Q: How does an antibody grip a helical surface where charged side chains crowd around a leucine? The target is a DUF5659 domain-containing protein: MSRDRLHGDLICTEDGYKTCDLYLAAFFATAGCPIKSTTRDAKKVFFLFENNELIEKLKSDYFLRQAKVDALSYADNIKSLKSLCASIIGSRDSHR

The starting Fv is: VH: EVQLVQSGAEVKKPGASVKVSCKASGYNIANHYMYWVRQAPGQGLEWIGEIHPALGRKNFNEKFKSRATLTVDTSTSTAYLELSSLRSEDTAVYYCARDLSLTYWGQGTLVTVSS VL: DIQMTQSPSSLSASVGDRVTITCKASQNINYFLAWFQQKPGKAPKGLIRSATKLVSGVPSRFSGSGSGTDFTLTISSLQPEDFATYYCQQYSGTPTTFGQGTKVEIK

This is the structural model for those sequences.
């Protein structure tokens, strides 16, 4: 198992990079990696990104504390993703 | 398969503008940065700029920032570089490329600027 | 801007020779370095990405090494089709920047 699979909920799959780390996902989106899709696994919302060189570089920047983004853009993306997660959890939490 | 196909060679006079096209196939052009690089005859490679269509983000080499315009028409999957106020030193082959490490390259467009 | 310096600017070699080209970055770029081959009249072709990862379809005689500031492209046994100009590129910082190129010529 690679060390990358030990960094919280960041998962590399055939479909791409997945994470439930909202702040990492907001950073990816702010830095130029659009969210491909979202999935829900139990109580967590995962954000799927294309697994490419940009995401690998951005991940490195983020965890090495070398990441730089426009602060207001990042804050806006955090707010948008929090709202999206609340919507996904609310719609999928109806009991059956 | 990713392919980048560019418009044909152009001859321009100093002071004119040129618009080079780069048609992308094999992926969704809206979701990836497109890079523009040029190479003057017998010289090395020089980055011009990059554009991410869905994010509306553009970054330019300061050398070109005042004269270069990058656009993407997602409906035709075509990226464009427009360079204005051409000078003889703008004579070069202009390339579009994809990925940070520039894995996929267009075939290049020779732009000749002469009196 | 991150400056990339290649050495040598040119070299002459024979088929079968081991060829080594170096690239030095003005600051730490981790492993975010690519190598390209370019033949006259052609677009550059990717050889190595992430300093050491061979691009699909590239012969195994090509290899990359290094991290941080000092990087090396090695051709273990030079073939006739390998006479070309080679460039390094850093993609750690914006703007992306290139080495000045190394021309590999037949001896």
């Amino acid at each position: 198992m690679s060390r990358d699979r030990l960094h919280g909920d960041l998962i590399c799959t055939e479909d791409g990079y997945k994470t439930c780390d909202l702040y990492l996902a907001a950073f990816f989106a702010t830095a130029g990696c659009p969210i491909k899709s979202t999935t829900r696994d139990a109580k967590k919302v995962f954000f799927l990104f294309e697994n490419n060189e940009l995401i690998e570089k951005l991940k490195s920047d983020y965890f090495l504390r070398q990441a730089k983004v426009d602060a207001l853009s990042y804050a806006d993306n955090i707010k948008s993703l929090k709202s999206l997660c609340a919507s996904i959890i609310g719609s999928r939490d109806s009991h059956r | 398969e990713v392919q980048l196909v560019q418009s044909g060679a152009e001859v321009k006079k100093p002071g004119a503008s040129v618009k080079v096209s780069c048609k992308a196939s094999g992926y969704n052009i809206a979701n990836h940065y497109m890079y523009w690089v040029r190479q003057a005859p017998g010289q090395g490679l020089e980055w011009i700029g990059e554009i991410h269509p869905a994010l509306g983000r553009k970054n330019f080499n300061e050398k070109f920032k005042s004269r270069a315009t990058l656009t993407v028409d997602t409906s035709t999957s075509t990226a464009y570089l427009e360079l204005s106020s051409l000078r003889s030193e703008d004579t070069a082959v202009y390339y579009c490329a994809r990925d940070l490490s520039l894995t996929y390259w267009g075939q290049g467009t020779l732009v000749t600027v002469s009196s | 801007d991150i400056q990339m310096t290649q050495s040598p600017s040119s070299l002459s070699a024979s088929v079968g020779d081991r060829v080594t080209i170096t690239c030095k970055a003005s600051q730490n770029i981790n492993y975010f370095l690519a190598w390209f081959q370019q033949k006259p009249g052609k677009a550059p072709k990717g050889l190595i990405r992430s300093a050491t990862k061979l691009v699909s379809g590239v012969p195994s005689r090509f290899s990359g090494s290094g991290s941080g500031t000092d990087f090396t492209l090695t051709i273990s046994s030079l073939q006739p089709e390998d006479f070309a100009t080679y460039y390094c590129q850093q993609y750690s910082g914006t703007p992306t920047t290139f080495g000045q190129g190394t021309k590999v010529e037949i001896k």

A: It must cover Leu54 while accommodating Glu50, Glu53, Glu56 and Lys57. Binder residues are marked HC or LC and numbered sequentially along each chain; unmarked residues are the target's. All structures and binding outcomes here are computed, not measured.

Q: HC Ser101 in CDR-H3 hydrogen-bonds to Glu53 through side chain and backbone. Is predicted binding lost with HC Ser101Asn?

A: No, it's preserved. Asparagine packs against Glu53 and LC Ser50 gains a hydrogen bond there, perhaps compensating. The baseline stays.

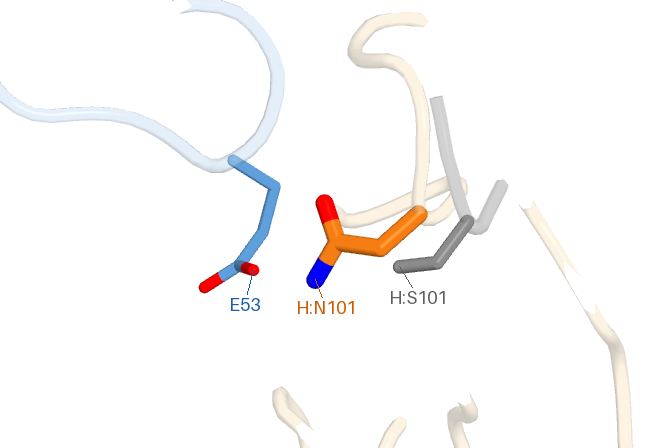
HC Ser101Asn beside Glu53, with the old side chain gray, the new orange and the target blue. The close-ups each come from a single predicted structure, whose polar contacts are dashed; the text goes by what most predictions agree on, which may be fewer bonds.

Q: Framework LC Arg49 salt-bridges Glu53, while LC Gly93 has no steady contact. Does HC Ser101Lys + LC Arg49Asn + LC Gly93Asp change the modelled hold?

A: Yes, it loses hold, and no reliable pose emerges. Removing the salt bridge may contribute, but the swaps aren't separated.

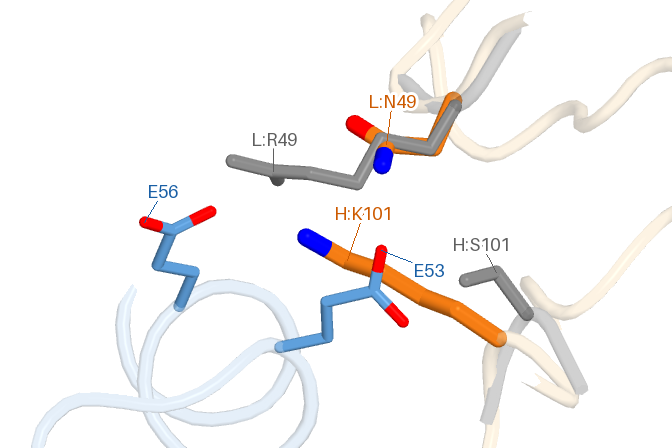
HC Ser101Lys and LC Arg49Asn near Glu53 and Glu56, overlaid on the baseline pose.

Q: LC Asn30 grazes Ser60 and Leu64. Does HC Ser101Ala + LC Asn30Thr + LC Arg49Trp, which also replaces two Glu53 partners, outperform the baseline?

A: No, it's predicted to underperform, with uncertain placement. Stripping polar partners from a carboxylate is plausibly costly.

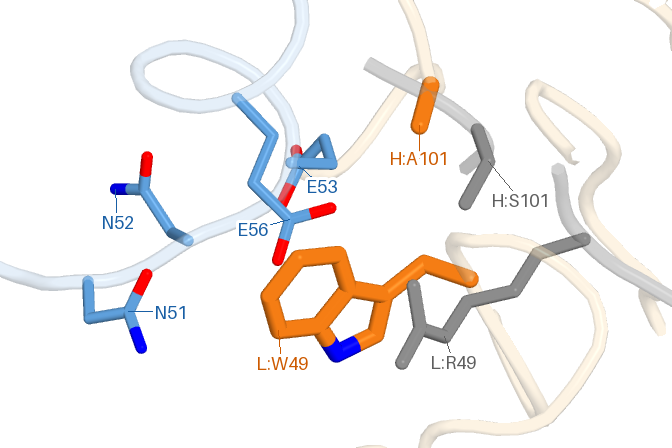
LC Arg49Trp and HC Ser101Ala near Glu53 and Glu56.

Q: LC Phe32 in CDR-L1 lies against Lys57 and Ser60. Is predicted binding lost with LC Phe32Tyr?

A: Yes, it declines. Without a trustworthy pose, I can only suspect that the added hydroxyl is poorly accommodated.

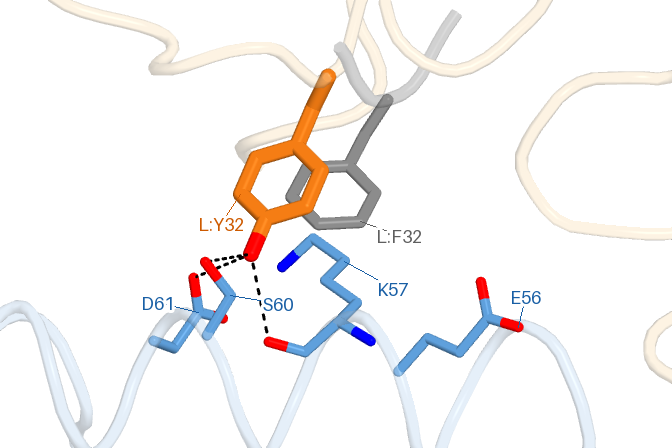
LC Phe32Tyr beside Lys57 and Ser60.

Q: HC His32 hydrogen-bonds to Glu50, HC Thr103 brushes Glu53, and LC Ser92's backbone bonds to Lys57. Does HC His32Asp + HC Thr103Arg + LC Ser92Asp alter the modelled hold?

A: Not really, so the baseline stays. LC Asp92 salt-bridges Lys57 but sits near Asp61. HC Arg98 pairs with Glu50, while the hydrogen bonds from HC positions 32 and 101 disappear. Gains and losses may cancel.

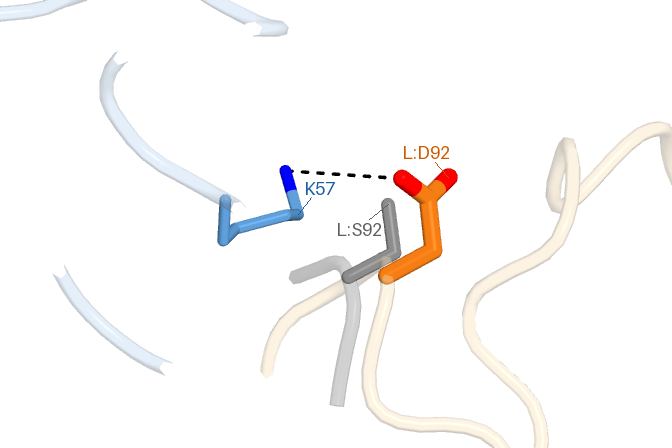
LC Ser92Asp beside Lys57.

Q: HC Tyr33 covers Leu54, and LC Tyr91 lightly touches Glu53 and Lys57. Does HC Tyr33Ser + HC Ser101Arg + LC Tyr91Asp beat the baseline?

A: No, predicted binding is weaker and the pose unresolved. Losing two rings and putting an acid near Glu53 could each hurt.

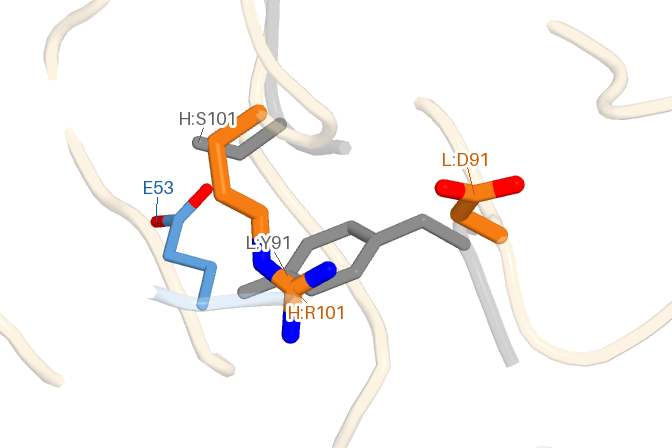
HC Ser101Arg and LC Tyr91Asp near Glu53, overlaid on the baseline pose.

Q: Back at the ring against Lys57 and Ser60, is predicted binding lost with LC Phe32Trp?

A: No, it's gained, and this becomes the baseline. Tryptophan keeps both contacts, while LC Asn30 gains a hydrogen bond to Gln66 and HC Leu100's backbone gains one to Glu53. The indole probably offers broader packing without tyrosine's projecting hydroxyl.

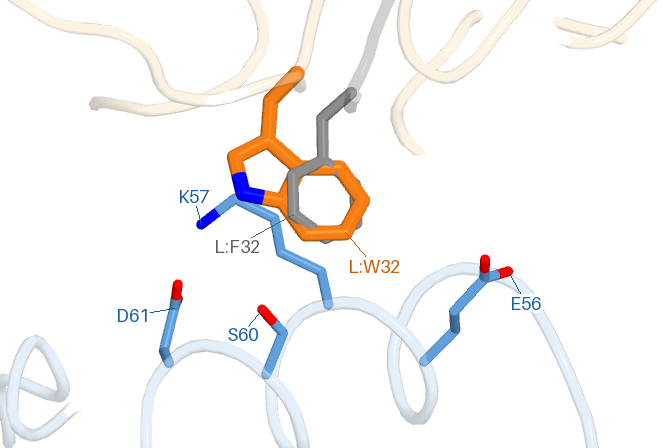
LC Phe32Trp beside Lys57 and Ser60.

Q: LC Arg49 now pairs with Glu56, while HC Ser101 and LC Tyr91 still meet Glu53. Does HC Ser101Gly + LC Arg49Val + LC Tyr91Leu change the modelled hold?

A: Yes, it weakens sharply, leaving no dependable pose. All three remove polar groups facing the acidic patch, a possible cause.

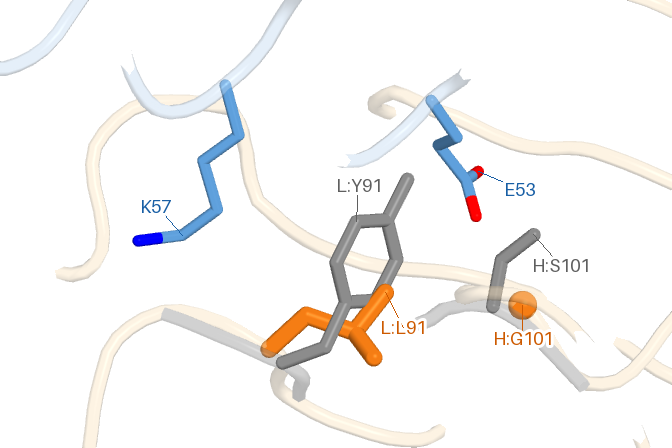
LC Tyr91Leu and HC Ser101Gly near Glu53 and Lys57, overlaid on the baseline pose.

Q: LC Ser92 in CDR-L3 reaches Lys57 through its backbone. Does LC Ser92Phe outperform the baseline?

A: No, they're predicted to perform alike, and serine stays. The backbone bond survives, which may explain the tolerance, though hydrogen bonds elsewhere to Glu50 and Gln66 drop out.

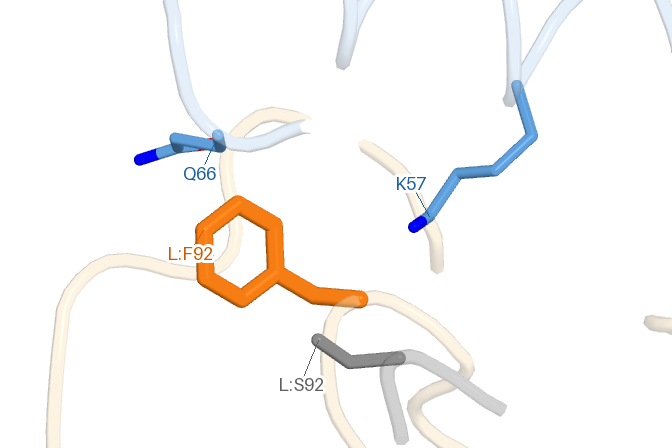
LC Ser92Phe near Lys57 and Gln66.

Q: HC Leu100 in CDR-H3 nestles against Glu53, Leu54 and Lys57, and its backbone bonds to Glu53. Is predicted binding lost with HC Leu100Phe?

A: Yes, it falls steeply, with no convincing pose. A rigid ring may not fit where branched leucine does.

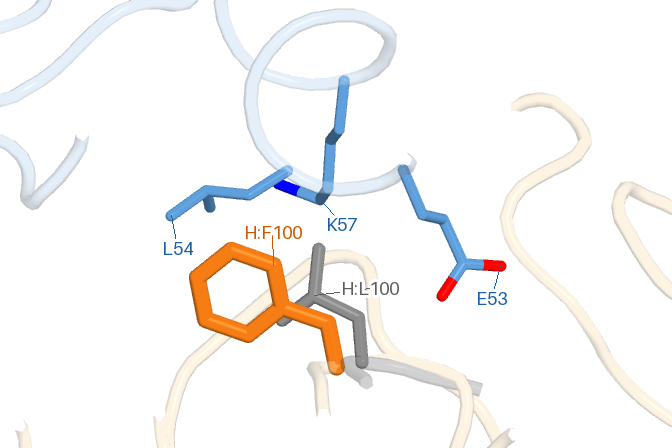
HC Leu100Phe among Glu53, Leu54 and Lys57, overlaid on the baseline pose.

Q: HC Leu100Tyr + LC Tyr91Leu + LC Ser92Arg replaces three residues touching Lys57. Does the modelled hold differ?

A: Yes, it's far weaker, and placement is uncertain. Another ring at HC position 100 is suspect, but either companion could contribute.

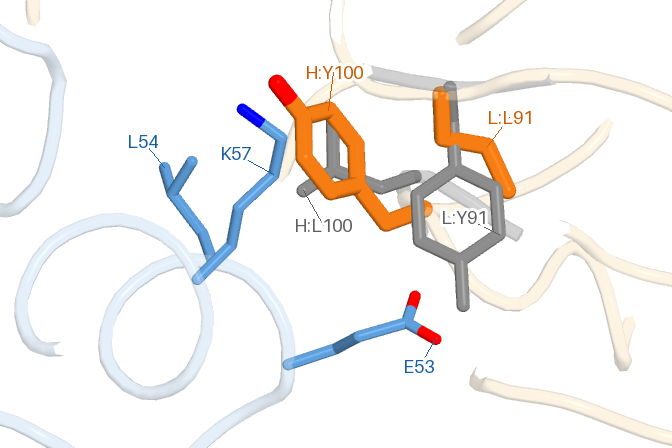
HC Leu100Tyr and LC Tyr91Leu near Glu53, Leu54 and Lys57, overlaid on the baseline pose.

Q: LC Tyr91 only skims Glu53 and Lys57. Does LC Tyr91Leu alone outperform the baseline?

A: No, it's predicted to underperform badly, with no settled pose. This swap could therefore account for both combinations containing it. Such light contacts don't explain the loss; perhaps the ring supports neighbouring loops.

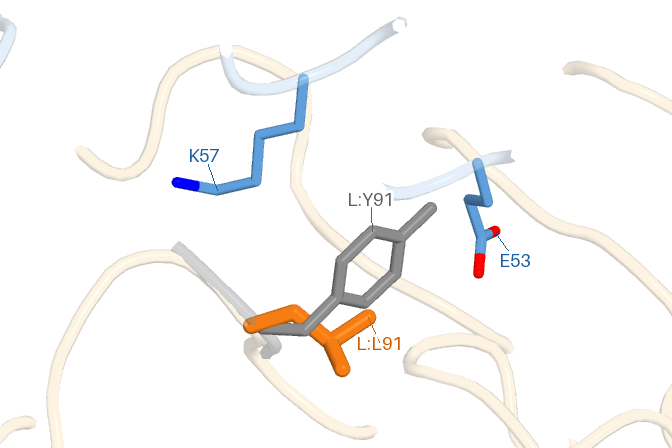
LC Tyr91Leu near Glu53 and Lys57, overlaid on the baseline pose.

Q: Is predicted binding lost with HC Leu100Arg, replacing the leucine against Glu53, Leu54 and Lys57?

A: Yes, heavily, and no credible pose remains. Despite the nearby acid, this spot seems to need a compact hydrocarbon, and Lys57 may repel arginine.

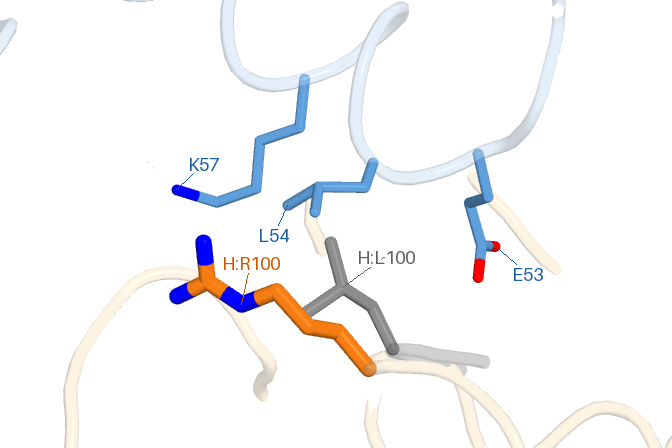
HC Leu100Arg among Glu53, Leu54 and Lys57, overlaid on the baseline pose.

Q: HC Asp99 in CDR-H3 sits close to the like-charged Glu53. Does HC Asp99Glu change the modelled hold?

A: Yes, it holds on better and becomes the baseline. The contacts don't explain why: the like charges remain close, and LC Lys53 loses a salt bridge to Glu56. The longer side chain might let the carboxylate settle more comfortably.

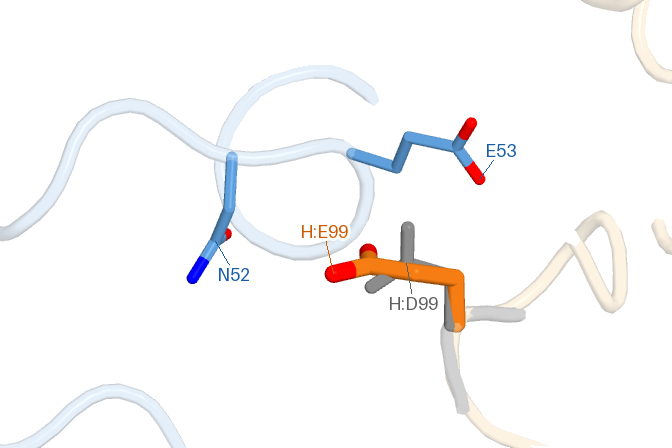
HC Asp99Glu near Asn52 and Glu53.

Q: HC His32 bonds to Glu50, HC Glu99 neighbours Glu53, and LC Arg49 bridges Glu53 and Glu56. Does HC His32Gln + HC Glu99Tyr + LC Arg49His surpass the baseline?

A: No, predicted binding is far poorer, without a reliable pose. Losing arginine's salt bridges may outweigh any relief from repulsion, though no swap is isolated.

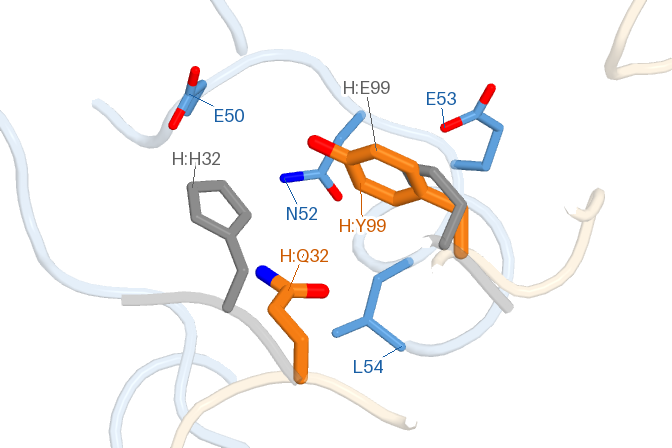
HC Glu99Tyr and HC His32Gln near Glu50, Glu53 and Leu54.

Q: HC Lys58 and LC Ser50 lack steady target contacts, while HC Ser101 bonds to Glu53. Is predicted binding lost with HC Lys58Thr + HC Ser101Asn + LC Ser50Arg?

A: No, it's gained, and all three carry forward. LC Arg50 in CDR-L2 salt-bridges Glu53 and Glu56, while LC Arg49 releases Glu56. HC Asn101 packs against Glu53, HC Thr58 stays out of contact, and HC Glu99 now neighbours Glu50 instead of Glu53. The new arginine is a plausible contributor, since asparagine alone was neutral earlier, but credit belongs to the set.

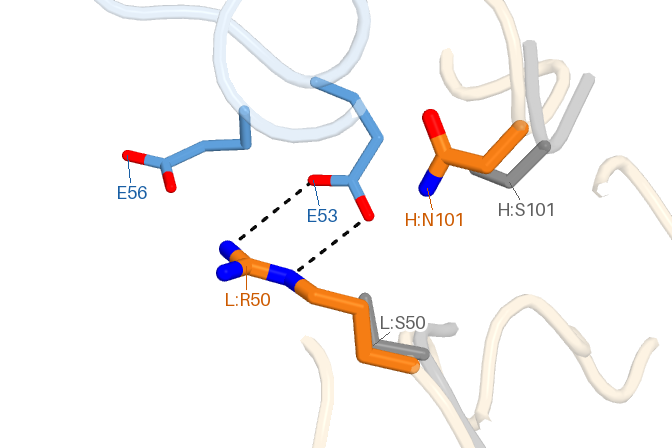
LC Ser50Arg and HC Ser101Asn beside Glu53 and Glu56.

Q: Which design is best overall?

A: That last variant, carrying HC Lys58Thr + HC Asp99Glu + HC Ser101Asn + LC Phe32Trp + LC Ser50Arg. It's predicted to bind far better than the start, with moderate confidence in its interface: VH: EVQLVQSGAEVKKPGASVKVSCKASGYNIANHYMYWVRQAPGQGLEWIGEIHPALGRTNFNEKFKSRATLTVDTSTSTAYLELSSLRSEDTAVYYCARELNLTYWGQGTLVTVSS VL: DIQMTQSPSSLSASVGDRVTITCKASQNINYWLAWFQQKPGKAPKGLIRRATKLVSGVPSRFSGSGSGTDFTLTISSLQPEDFATYYCQQYSGTPTTFGQGTKVEIK

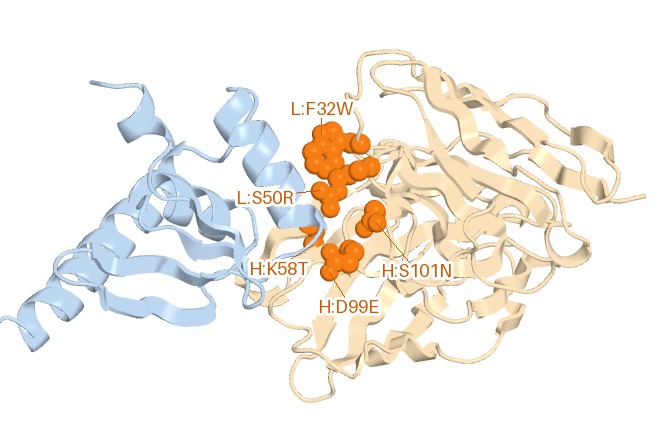
The final complex, with the target pale blue, the binder pale orange and changed side chains as orange spheres.

Q: What does this target want from a binder?

A: The predictions favor leucine at HC 100 against Leu54 and Lys57, tryptophan at LC 32 across Glu56, Lys57 and Ser60, and tyrosine at LC 91, which ends up hydrogen-bonded to Glu53. The best model meets the acidic patch with arginines at LC 49 and 50, pairs HC Arg98 and HC His32 with Glu50, and keeps HC Tyr33 on Leu54. Glutamate is preferred over aspartate at HC 99, serine or asparagine suits HC 101, and LC 92 tolerates variety, probably because its backbone makes the contact.

They disfavor rings or arginine at HC 100, tyrosine at LC 32 and leucine at LC 91. Replacing LC Arg49 also looks risky, although that evidence comes only from combined swaps.